The target is a phosphopantetheine-binding protein from Micrococcales.

Target sequence: MDQIEFMQLIEETLEAESGTLSYTDRLDEIDWDSLANISFIAEVDNRLGVTVNSEQLAKSLTIADLFDTIKVAIQAQ

Starting nanobody, numbered sequentially along the chain: QVQLVESGGGLVQAGGSLRLSCAASGITGSLYVSGWYRQAPGKERELVAGIASSGGITYYADSVKGRFTISRDNAKNTVYLQMNSLKPEDTAVYYCAARVGRSLSSPYWGQGTQVTVSS

Structure prediction before any mutation:
Amino acid sequence: MDQIEFMQLIEETLEAESGTLSYTDRLDEIDWDSLANISFIAEVDNRLGVTVNSEQLAKSLTIADLFDTIKVAIQAQ
Amino acid sequence: QVQLVESGGGLVQAGGSLRLSCAASGITGSLYVSGWYRQAPGKERELVAGIASSGGITYYADSVKGRFTISRDNAKNTVYLQMNSLKPEDTAVYYCAARVGRSLSSPYWGQGTQVTVSS
Repeated sequence: MDQIEFMQLIEETLEAESGTLSYTDRLDEIDWDSLANISFIAEVDNRLGVTVNSEQLAKSLTIADLFDTIKVAIQAQ
Repeated sequence: QVQLVESGGGLVQAGGSLRLSCAASGITGSLYVSGWYRQAPGKERELVAGIASSGGITYYADSVKGRFTISRDNAKNTVYLQMNSLKPEDTAVYYCAARVGRSLSSPYWGQGTQVTVSS
């Protein structure tokens, strides 16, 4: 999964128009709540068959941090 | 229209158990993700437990691990919270929250059910 594909996933998930989000956007300034972490783990498992580290996810502050959780999960396989 | 209705709250002595239920109506298909939040007087609402539609992915707050179990019945569109070994600190209004689809937009919320644990 590359940066373009990941941003498309986030745009679909947040129902955001294309081009309205940035990797530097903070999760606490968008509609990313604590239940969204569970949805994200489920979505990544469903699409990619990998398990995101929940402790790393809990420390995530930006959309870029979310993408890092996927990169780490793929490498740990 | 989607509605979430909590039940099972009440007054219980410390060390007791309660089982909360959250029944969803007005949906087509299954809930994608569900969770139980709680809010004690003077505190912020916190996620206590969550479960994905697959049922294999769960979350528990550290304060409830080993005591609370979240589960779901997809056929009934119902989410349960089994609360064992209850403490006075668990006293709060418990809210069910859920997303119907894979979108991470704002979840649906129930009205809440009071849980009071007396010493």

All structures and outcomes here come from computation, not from experiment.

The first trial puts tryptophan in place of Gly50, a binder CDR2 residue that only grazes the target's Ile38. Under this mutation, the predicted affinity moves downward. No reliable pose emerges, so a lack of room for the big ring is only a guess.

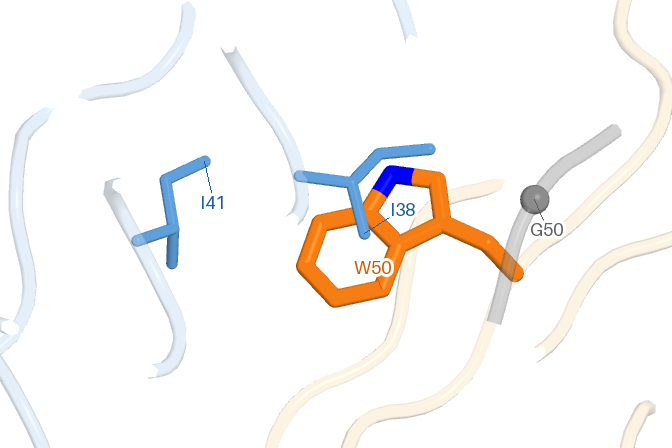
Tryptophan (orange) in place of Gly50 (gray), with the target's Ile38 and Ile41 in blue. Only one of the repeated predictions is pictured each time, with dashes for its possible hydrogen bonds; the text goes by what most predictions agree on, which may be fewer bonds.

Next comes proline in place of Ser106, a CDR3 residue with no consistent target contact. Honestly, this mutant looks like an improvement in the predictions, and it is kept. Proline makes no stable contact either, but binder residues Leu47, Arg102 and Pro107 now pack against the target's Ile38, Glu15 and Leu35, respectively. Meanwhile, the binder's Ser103 and Leu104 lose their hydrogen bonds to target Glu15 and Thr13. Proline restricts the backbone, so it may favor a better-fitting loop shape.

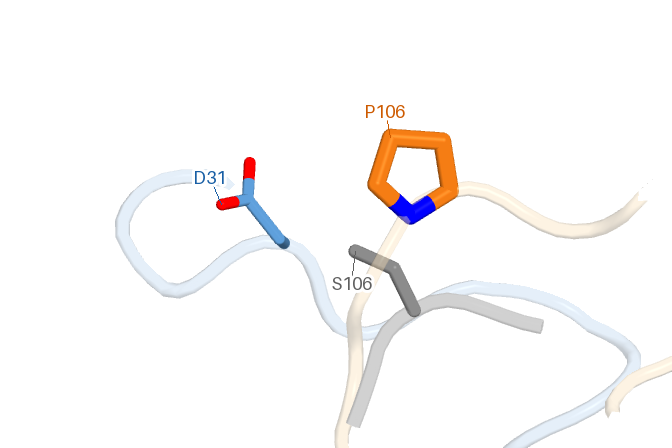
Proline in place of Ser106, with the target's Asp31.

Trial 3 puts asparagine in place of the neighboring Pro107, which rests on the target's Leu35. With asparagine, the binder's modelled hold on the target loosens sharply. The binding mode becomes uncertain, plausibly because the proline supplies both a nonpolar contact and loop stiffness.

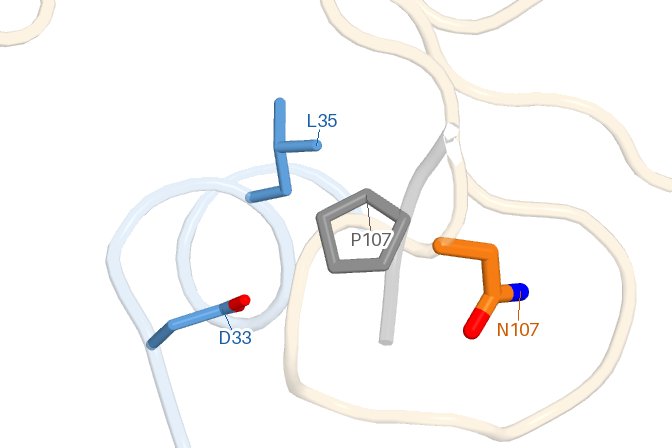
Asparagine in place of Pro107, overlaid on the earlier pose, with target Asp33 and Leu35.

Trial 4 tries arginine in place of Ser103 in CDR3, which just brushes the target's Leu14 and Glu15. The predicted affinity moves strongly upward, making this the best design so far. Arginine packs against target Glu15 and hydrogen-bonds to its backbone. The binder's Val33 also picks up target Ser39, and its Arg99 bonds to the backbone of target Asp31. A long, positive hydrogen-bond donor seems to suit this acidic patch.

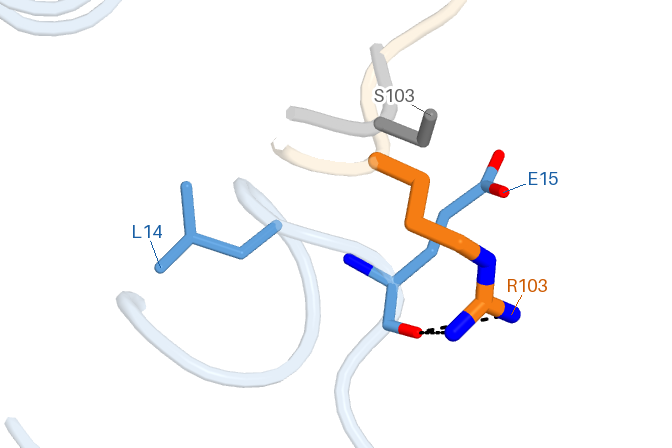
Arginine in place of Ser103, with the target's Leu14 and Glu15.

Then comes lysine in place of Arg99, the CDR3 residue that salt-bridges to target Asp33 and bonds to the backbone of target Asp31. This mutant looks like a step backward in the predictions. Lysine keeps the salt bridge and packs against target Leu35, but loses the backbone bond. Charge alone apparently cannot replace arginine's broad, hydrogen-bonding tip.

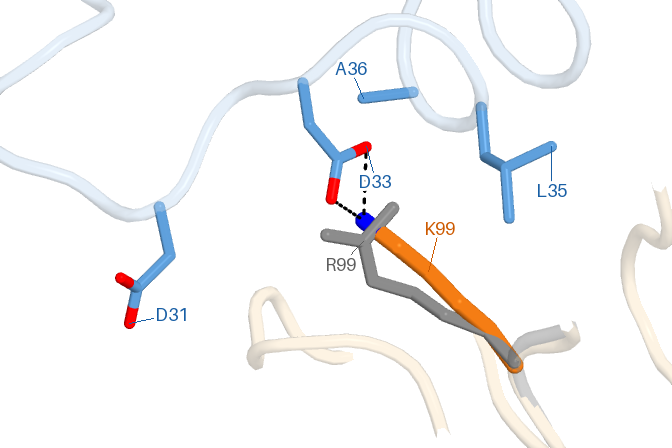
Lysine in place of Arg99, with target Asp31, Asp33, Leu35 and Ala36.

Trial 6 places arginine in place of Tyr32 in CDR1, where the tyrosine lies against target Ser39 and hydrogen-bonds to target Glu43. With this mutation, the computed hold loosens greatly. There is no trustworthy pose to inspect, but a nearby glutamate seems insufficient to make up for losing the ring.

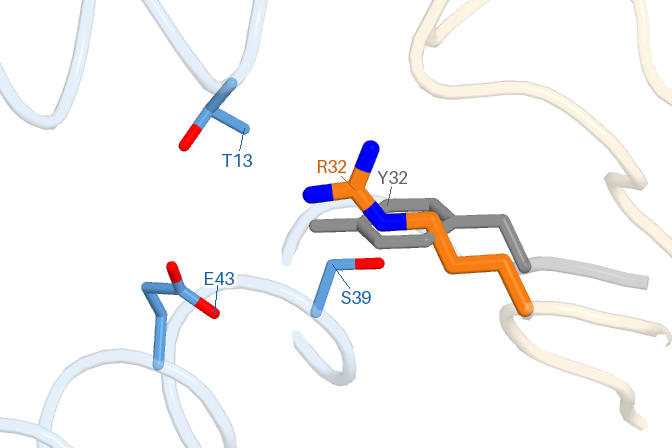
Arginine in place of Tyr32, with target Thr13, Ser39 and Glu43.

At the base of CDR3, trial 7 puts phenylalanine in place of Ala98, which scarcely reaches the target's Leu35. The predicted affinity drops steeply. The ring finds no lasting contact, and binder residues Arg99, Arg102 and Pro107 lose interactions with target Asp31, Glu15 and Leu35, respectively. The added bulk probably displaces the loop.

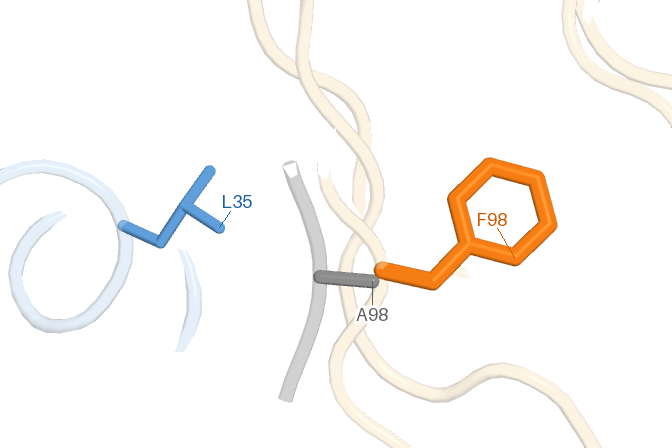
Phenylalanine in place of Ala98, with the target's Leu35.

Trial 8 has glutamine in place of Arg103, which lies along target Glu15 and bonds to its backbone. Honestly, the modelled mutant looks like a big step backward. Glutamine keeps the packing but not the bond. Hydrogen bonds from binder Tyr37 to target Ser34 and from binder Arg99 to target Asp31 also disappear. Since serine trails arginine too, reach and positive charge may both matter.

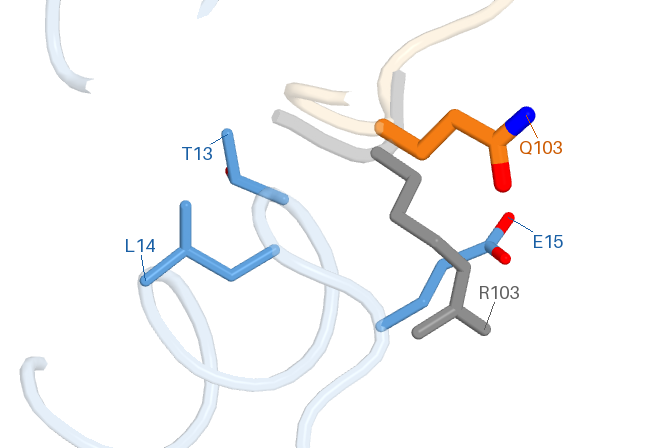
Glutamine in place of Arg103, with target Thr13, Leu14 and Glu15.

Next is glycine in place of Leu104, a CDR3 residue nestled among the target's Leu14, Ile30, Asp31 and Trp32. With glycine, the predicted hold becomes much looser. No dependable pose is found, as might follow from removing a hydrophobic anchor and making the loop floppier.

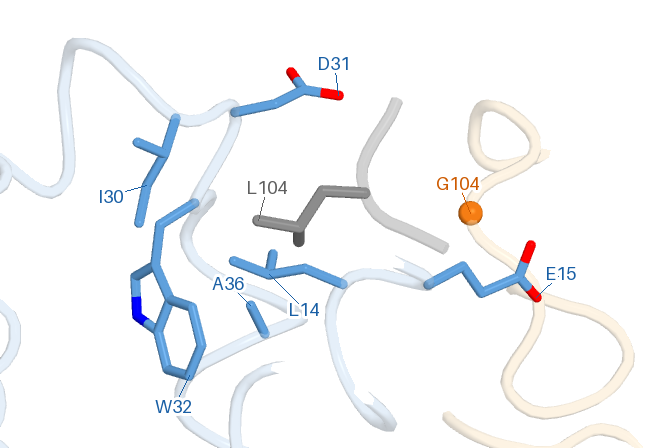
Glycine in place of Leu104, with target residues including Leu14, Ile30 and Trp32.

Trial 10 puts tyrosine in place of the binder's Pro106, which only skims target Asp31. Under this mutation, the computed affinity moves far downward. Tyrosine has no consistent partner. Binder Leu104 gains target Ala36, but the binder's Val33, Arg99 and Arg102 lose interactions with target Ser39, Asp31 and Glu15. This fits the idea that proline works through loop shape.

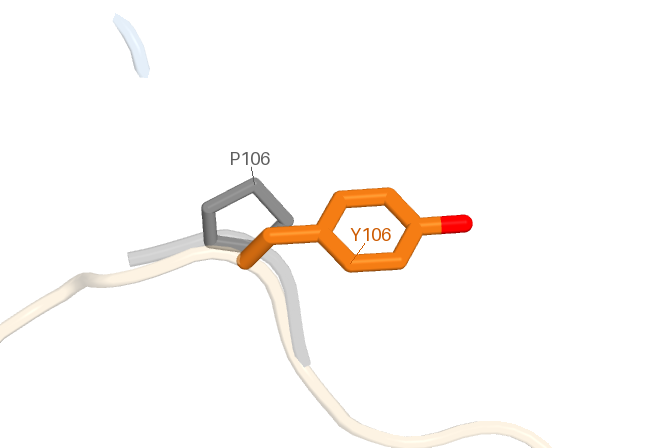
Tyrosine in place of Pro106, with the earlier binder overlaid on the new pose.

Trial 11 tests tyrosine in place of Leu104, whose side chain sits against target Leu14, Ile30, Asp31 and Trp32. In the predictions, this mutant looks like a major setback. It cannot be placed with confidence, though the site may prefer a compact aliphatic group to a long ring with a polar tip.

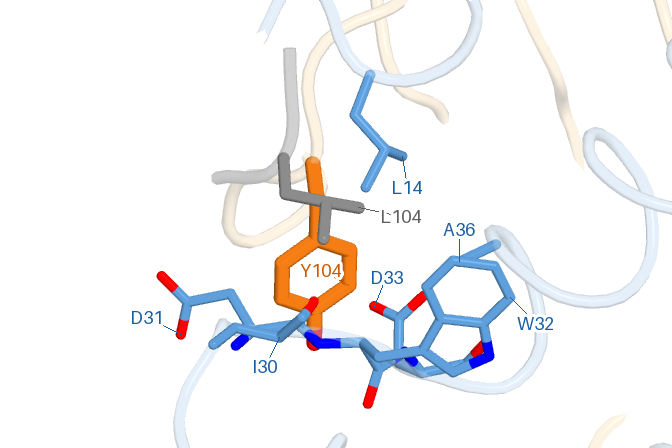
Tyrosine in place of Leu104, overlaid on the earlier pose, with target residues including Leu14, Ile30 and Trp32.

Back in CDR2, trial 12 puts threonine in place of Gly50, at the edge of the target's Ile38. With threonine, the modelled hold loosens markedly. No convincing pose results. As both a modest side chain and a huge one do worse, the position may need glycine's small size or backbone freedom.

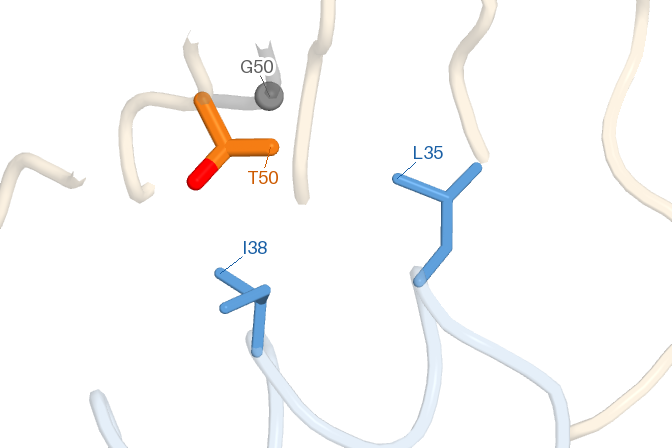
Threonine in place of Gly50, with the target's Leu35 and Ile38.

Trial 13 brings valine in place of Ser54, a CDR2 residue in faint contact with target Ala42 and Glu43. The predicted affinity moves upward, and valine joins Pro106 and Arg103 in the best design so far. It packs against target Ala42, Glu43 and Asn46, so its nonpolar branches likely cover this helix better. Elsewhere, binder Arg102 trades its salt bridge with target Glu43 for one with Glu15 and bonds to the backbone of target Glu12.

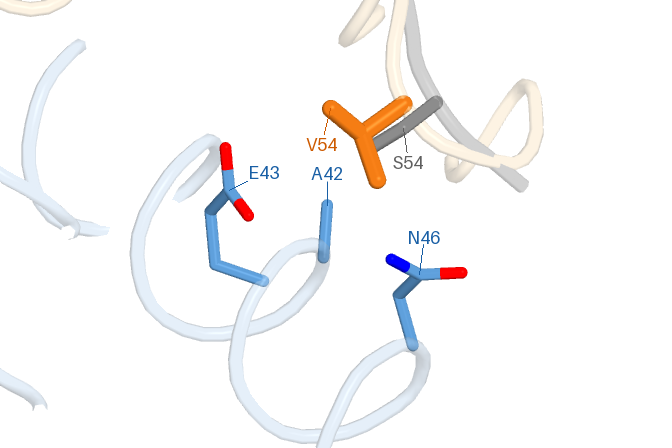
Valine in place of Ser54, with target Ala42, Glu43 and Asn46.

Trial 14 puts glutamine in place of the binder's Arg99, whose contact in this background is the salt bridge to target Asp33. Honestly, the prediction for this mutant looks like a large step backward. Its pose is unresolved, but the missing positive charge is a reasonable suspect.

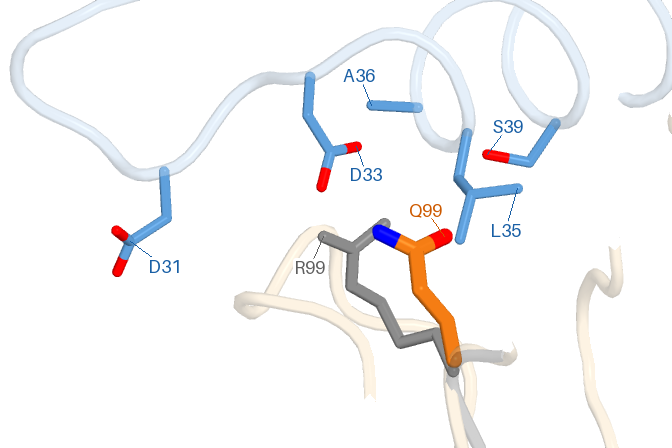
Glutamine in place of Arg99, overlaid on the earlier pose, with target residues including Asp31, Asp33 and Leu35.

Then comes isoleucine in place of Arg99, again replacing the partner of target Asp33. With isoleucine, the expected hold loosens a great deal. The new side chain leans on target Leu35 and cannot form a salt bridge. Binder Tyr37 shifts its hydrogen bond from target Ser34 to Asp33, and binder Val54 loses target Ala42. Nonpolar packing appears a poor substitute for the charge pair.

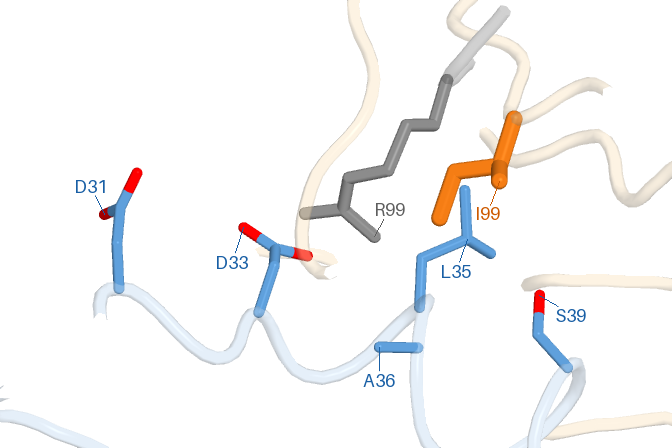
Isoleucine in place of Arg99, with target residues including Asp33 and Leu35.

Trial 16 revisits tyrosine in place of Leu104, now in the binder carrying Val54, where the leucine still contacts target Leu14, Ile30, Asp31 and Trp32. The predicted affinity moves sharply downward. This time there is a pose: tyrosine touches target Thr13, Leu14 and Ala36 and bonds to the backbone of Asp31, while binder Arg102 loses its bond to target Glu12. The new contacts probably do not repay the lost packing against target Ile30 and Trp32.

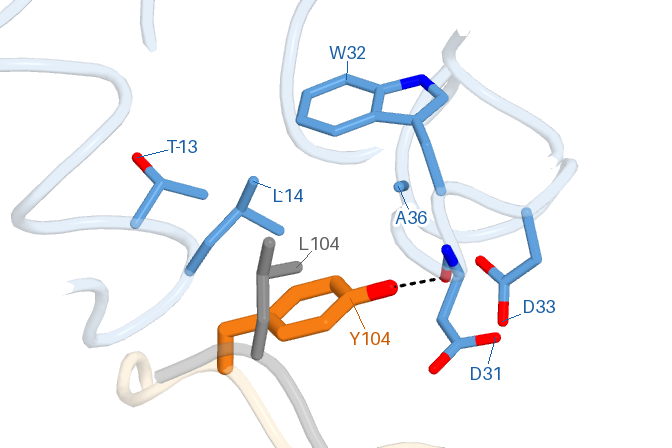
Tyrosine in place of Leu104, with the earlier binder overlaid on the new pose and target residues including Thr13, Leu14 and Asp31.

The best design overall, predicted to be far better than the start, carries valine in place of Ser54, arginine in place of Ser103 and proline in place of Ser106: QVQLVESGGGLVQAGGSLRLSCAASGITGSLYVSGWYRQAPGKERELVAGIASVGGITYYADSVKGRFTISRDNAKNTVYLQMNSLKPEDTAVYYCAARVGRRLSPPYWGQGTQVTVSS

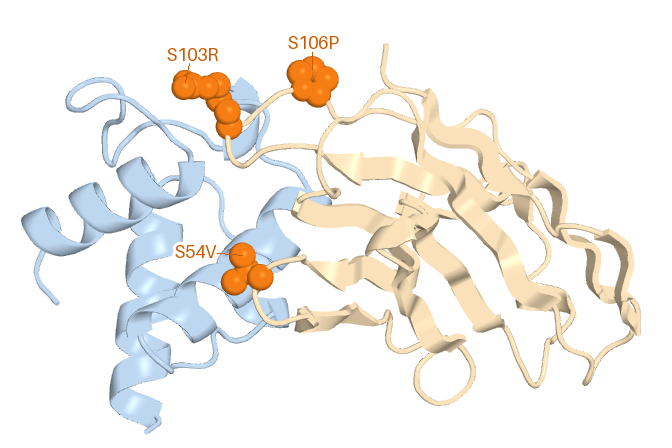
The final complex, with the target pale blue, the binder pale orange and the mutated side chains as orange spheres.

For this target, the predictions favor a CDR3 that combines positive charge with a hydrophobic anchor. That means binder Arg99 facing target Asp33, binder Arg103 on the backbone of target Glu15, and binder Leu104 against target Leu14, Ile30 and Trp32. They also favor prolines at binder positions 106 and 107, probably to shape that loop. Along the target helix running from Ser34 to Asn46, the preferred binder residues are tyrosine at 32 for packing and hydrogen bonding, a small nonpolar valine at 54, and glycine at 50.

The predictions argue against adding bulk at binder positions 50 and 98, swapping Leu104 for glycine or tyrosine, and neutralizing Arg99 or Arg103. Nor does just any positive charge suit this acidic target: lysine at binder position 99 and arginine at 32 are both predicted to weaken binding.